# Fitting a minibinder to YgiN

The surface our binder covers is a helical stretch and the loop that follows it on quinol monooxygenase YgiN, from Solirubrobacter. The binder has 80 residues and meets this patch with three strands and a loop. Every structure and every change in binding here comes from computation, and none from experiment.

The target sequence: MAYDPPVPESVLAITRIHGLAGRRDELRALMQATERAVAQEAGCRTYRFAAMLDDPDEYVHVQEWADEAAWVAHQRSTAFRDYQQALFDLLARPSDMEVHRGATRSRPEPSGLPDPRALD

The starting binder: SEEEIAKKLKQALKKLVKDLDFEAINIRITLEGNTIRVALLVEPKDDDSGFRIIQVWAEKAKNPKEALEKAREKLEEYKK

All mutations are in the binder. Each mutant is compared with the parent sequence, meaning the best design so far.

## 1. R28L+W57Y

Binder R28, on the first strand, hydrogen-bonds to the backbone of target F88 and L91 and rests against F88 and D89. Binder W57, on the third strand, lies across target L91, A92, R93 and P94.

By the model, this mutant is far less likely to bind, and it has no reliable placement. Leucine cannot donate arginine's hydrogen bonds and tyrosine covers less surface than tryptophan, but this pair cannot separate the two effects.

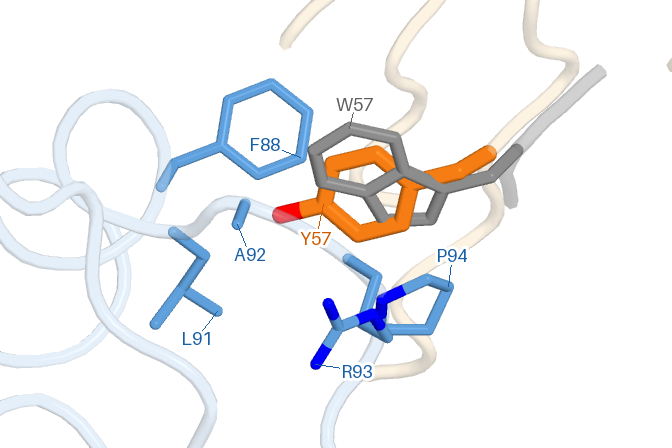
W57Y near target F88 and L91 to P94, with the old side chain gray, the new one orange and target residues blue. Dashes in these pictures mark polar contacts in a single prediction; the description keeps to bonds found in a majority of the models.

## 2. W57Y

Now we change only the tryptophan that spans the target's L91 to P94 loop.

Predicted binding becomes less likely. The tyrosine keeps target R93 and P94 but misses L91 and A92. Binder R28 gains a salt bridge to D89 while losing its bond to the L91 backbone, and binder N26 loses its bond to D89. The smaller ring probably supports this edge less well.

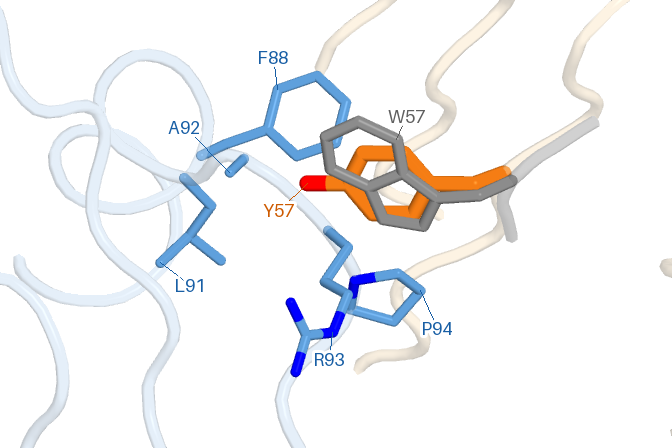
W57Y beside target L91, A92, R93 and P94.

## 3. R28Y

Here tyrosine replaces the arginine that reaches the backbone of target F88 and L91.

The model finds binding far less likely and settles on no clear arrangement. A rigid ring with one hydroxyl presumably cannot imitate arginine's flexible reach and multiple donors.

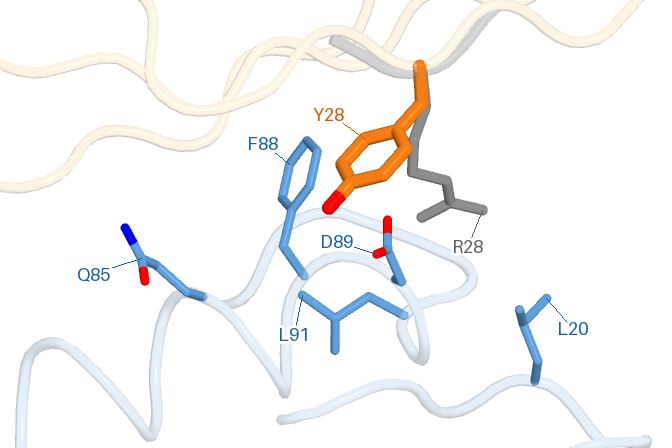
R28Y superimposed near target F88, D89 and L91.

## 4. N26D+Q55F

Binder N26, on the first strand, hydrogen-bonds to target D89, and Q55, on the third, to target S95. Both touch target F88.

This pair is much less likely to bind, by the model, with no dependable complex. Aspartate would put a negative charge beside D89, and phenylalanine gives up glutamine's hydrogen bonds. Either could be responsible.

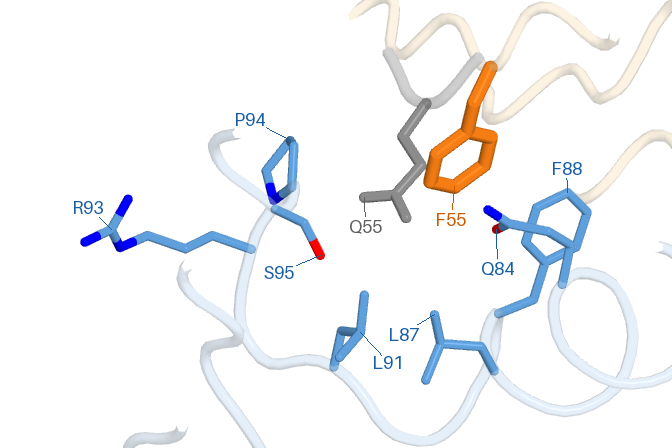
Q55F among target Q84, F88, P94 and S95.

## 5. R28Y+I53Y

The tyrosine returns in place of the backbone-binding arginine, joined by another at binder I53, a loop residue leaning on target R81 and Q84.

The predicted chance of binding falls steeply, and the position is uncertain. Since R28Y does that alone, we learn little about I53Y.

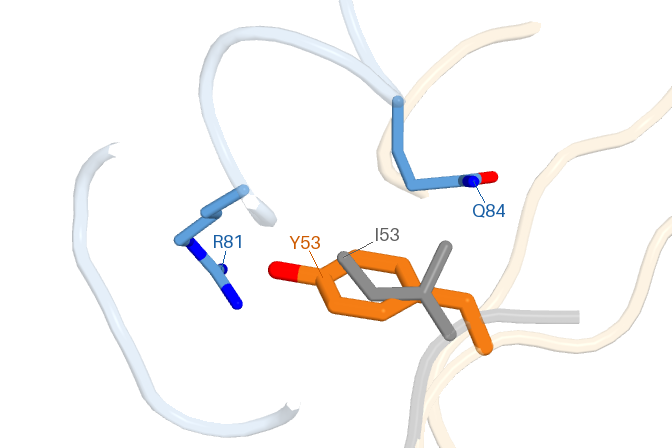
I53Y superimposed near target R81 and Q84.

## 6. L40V+Q55L

Binder L40, on the second strand, only grazes target F88, while binder Q55 sits against that ring and bonds to target S95.

Binding is far less likely in the model, which cannot place the mutant with confidence. Losing the glutamine's polar end is a plausible cause, although valine could also disturb the binder's own packing.

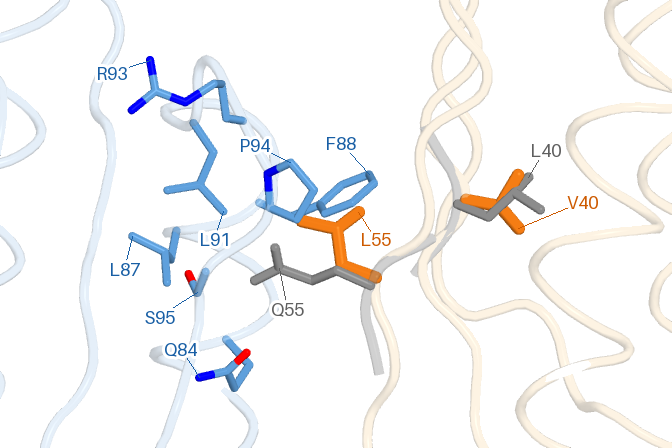
Q55L and L40V superimposed near target Q84, F88 and S95.

## 7. N26E+E43D

Binder N26 bonds to target D89, and binder E43, on the second strand, forms a salt bridge with target R81.

The model rates the mutant much less likely to bind and offers no trustworthy structure. Glutamate may repel D89, and the shorter aspartate may fall short of R81. We cannot apportion the loss.

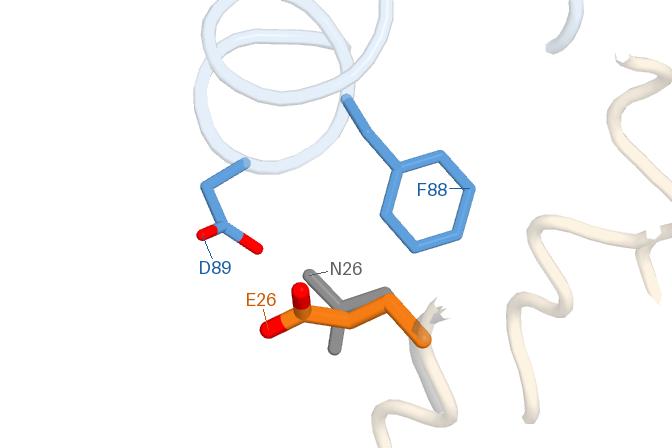
N26E superimposed near target F88 and D89.

## 8. A39L

Binder A39 points its methyl group from the second strand toward target F88.

With leucine, the design is less likely to bind, by the model. The new side chain still touches F88, but binder N26 and R28 lose contact they had with target D89. The added bulk may nudge these neighbours out of position.

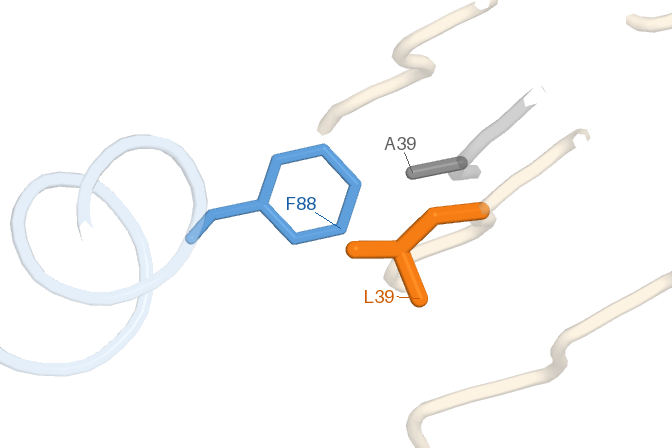
A39L facing target F88.

## 9. R37M+F51M

Binder R37, on the second strand, has no lasting contact with the target. Binder F51, in the loop, nestles against target W71, Q75 and M97.

The model makes this mutant more likely to bind, so it becomes the parent sequence. M37 also stays clear of the target, while M51 lies against target R76 and R81. The loop may settle better there, but neither mutation can take the credit alone.

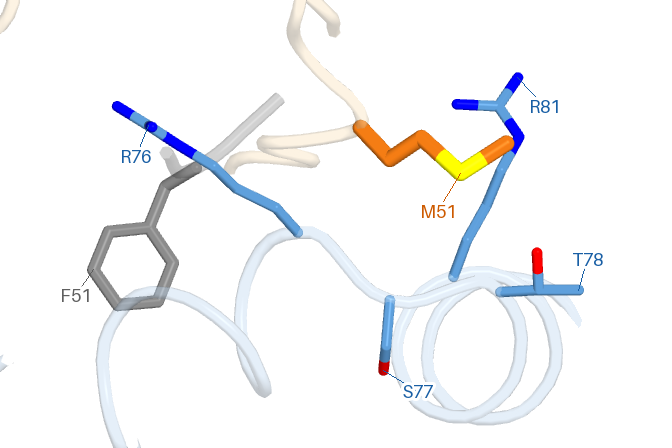
F51M beside target R76 and R81, with the two binders superimposed.

## 10. R28P+E43S

These mutations replace the binder arginine that holds the backbone of target F88 and L91, and the glutamate paired with target R81.

Predicted binding is far less likely, and no convincing complex emerges. Both charged groups are gone, and proline may distort the strand as well, so there are several possible causes.

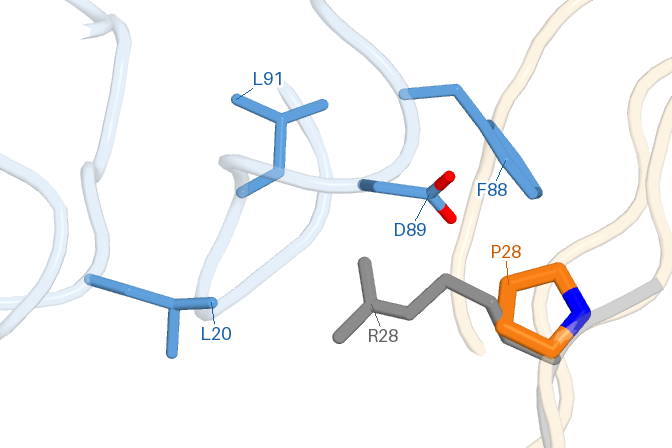
R28P superimposed near target F88, D89 and L91.

## 11. R28M

Methionine is long and flexible, like the arginine it replaces against target F88 and the L91 backbone.

By the model, the mutant is much less likely to bind, with its placement unresolved. Length alone seems insufficient without hydrogen-bond donors at the tip.

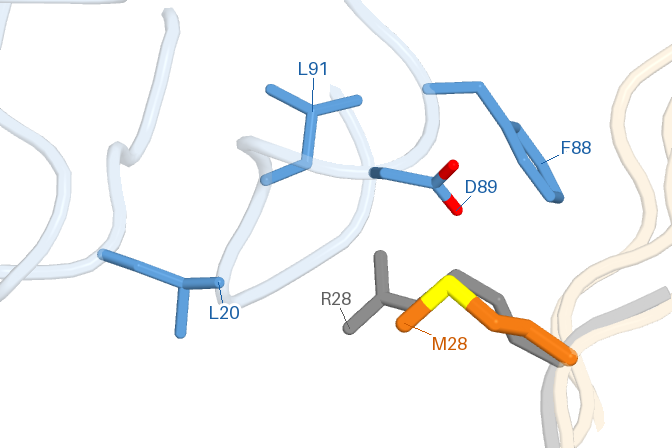
R28M superimposed near target F88, D89 and L91.

## 12. A39G

This time we remove the binder methyl group that touches target F88.

Binding becomes more likely, by the model, and we carry the glycine forward. It hardly meets F88, but binder M37 now reaches target P94, L41 reaches Q84, and S49 bonds to R76. Binder W57 gives up target L91 and R93. Considering the leucine result too, less bulk here probably lets the strands seat better around F88.

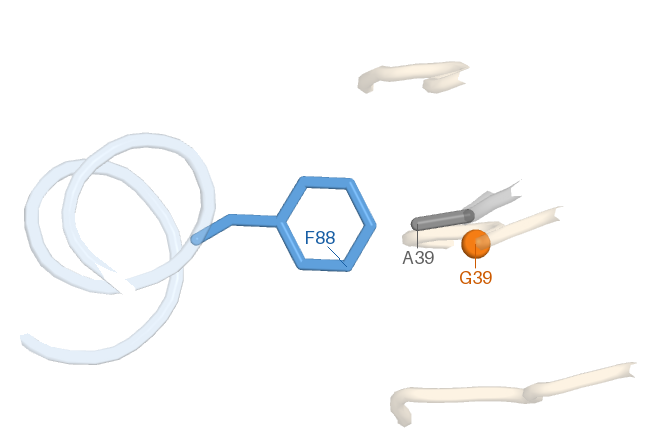
A39G facing target F88.

## 13. M51P

In the current parent sequence, the binder's loop residue M51 only brushes target R76.

The proline mutant is more likely to bind in the model and takes over as parent sequence. P51 fits against target Q75 and F80. The backbones of binder D47, D48 and G50 now hydrogen-bond to target R76, while the S49 bond disappears. Proline restricts the backbone, and may hold the loop in a shape that suits R76.

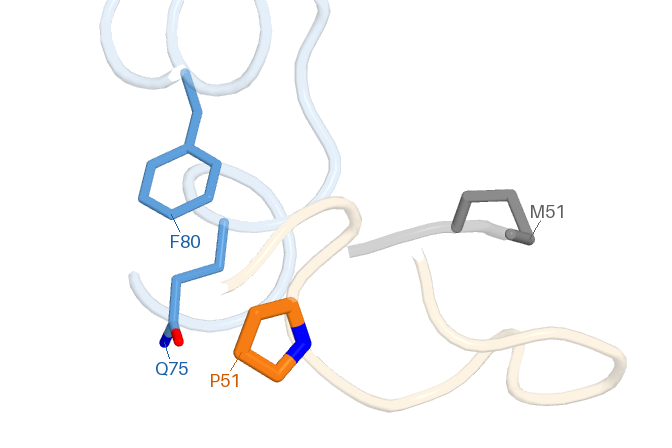
M51P beside target Q75 and F80, with the two binders superimposed.

## 14. R28L

We now try leucine alone at binder R28, which still bonds to the backbone of target F88 and L91 and touches D89.

The modelled likelihood of binding drops sharply. Leucine stays against F88, but the backbone bonds vanish, and binder P51 slips off target F80. Hydrophobic contact apparently cannot replace those bonds.

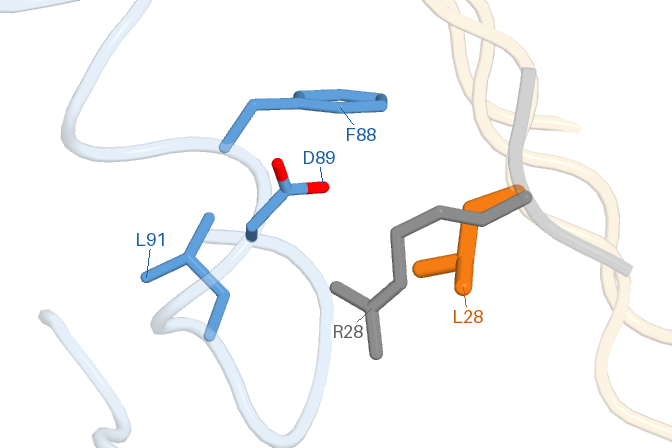
R28L beside target F88, D89 and L91.

## 15. R52A

Binder R52, in the loop, makes a backbone-to-backbone hydrogen bond with target Q75. It also lies against target R76 and R81, close to R81's positive charge.

The mutant is about as likely to bind as before, by the model, and we keep the arginine. Alanine preserves the Q75 bond and the R76 contact. Lost packing on R81 may be offset by reduced repulsion.

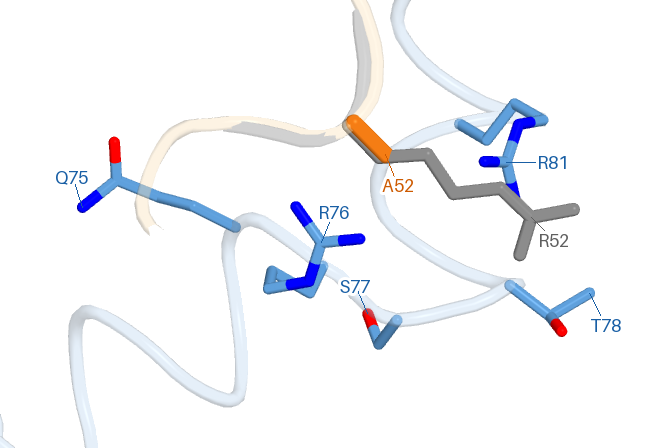
R52A near target Q75, R76 and R81.

## 16. R28N

Asparagine puts a short polar group where arginine reaches the backbone of target F88 and L91.

The model judges it far less likely to bind. N28 touches F88 and hydrogen-bonds to target D89, but makes neither backbone bond, and binder P51 leaves target F80. Polarity seems to be insufficient without arginine's reach.

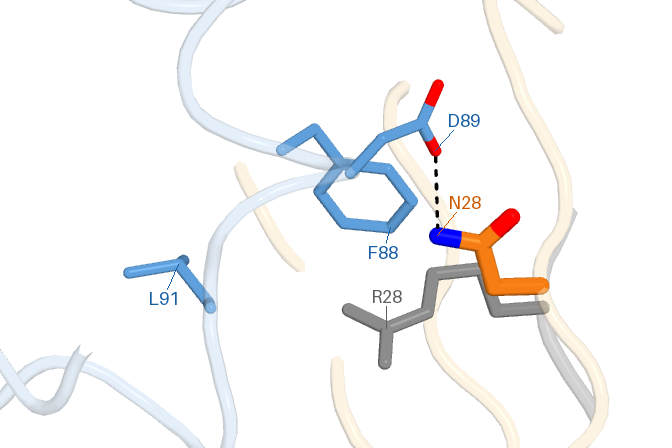
R28N beside target F88, D89 and L91.

## 17. P51E

Glutamate replaces the loop proline tucked against target Q75 and F80.

This mutant is much less likely to bind, by the model. E51 finds no stable partner, despite the target arginines nearby. Binder D47 and D48 lose their backbone bonds to target R76, and binder R52 trades its backbone-to-backbone bond with Q75 for a different hydrogen bond to that residue. Losing proline's packing and stiffness probably unsettles the loop.

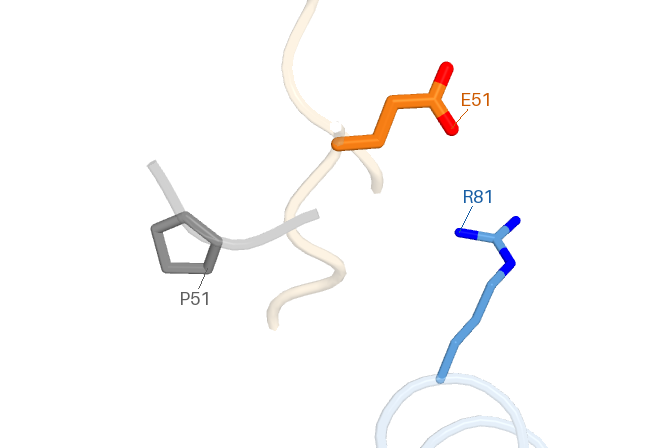
P51E near target R81, with the two binders superimposed.

## What this target wants

The best design is mutant 13, which differs from the start by R37M+A39G+F51P. By the model, it is far more likely to bind than the starting binder, and its interface is predicted with confidence.

Its sequence: SEEEIAKKLKQALKKLVKDLDFEAINIRITLEGNTIMVGLLVEPKDDDSGPRIIQVWAEKAKNPKEALEKAREKLEEYKK

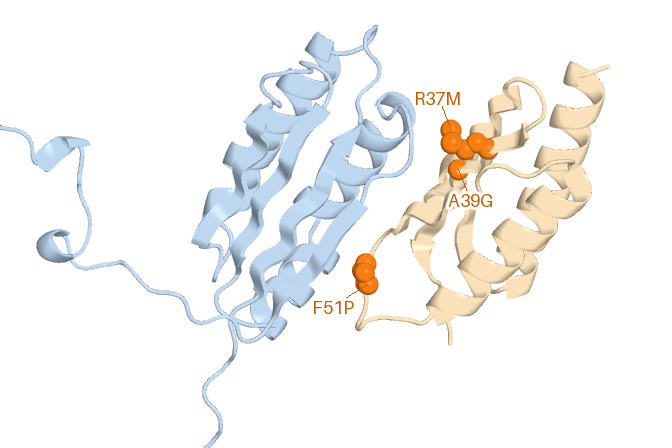
The final complex, with the target pale blue, the binder pale orange and the side chains that differ from the start as orange spheres.

The predictions favor a binder that surrounds target F88 while leaving it room. Binder N26, R28, L41, Q55 and W57 touch the ring, and position 39 does best as glycine. Position 28 needs arginine's long reach to the target backbone, since no replacement tried comes close. At 57, tryptophan is favored over tyrosine.

In the binder loop, the predictions favor proline at 51 against target Q75 and F80, with nearby backbone groups bonding to R76. Position 52 tolerates alanine. It also seems prudent to keep binder N26 for target D89, E43 for R81, and Q55 for Q84, its final hydrogen-bond partner, although these were only changed in pairs.

Above all, the predictions argue against replacing R28, adding bulk at 39, or putting glutamate at 51.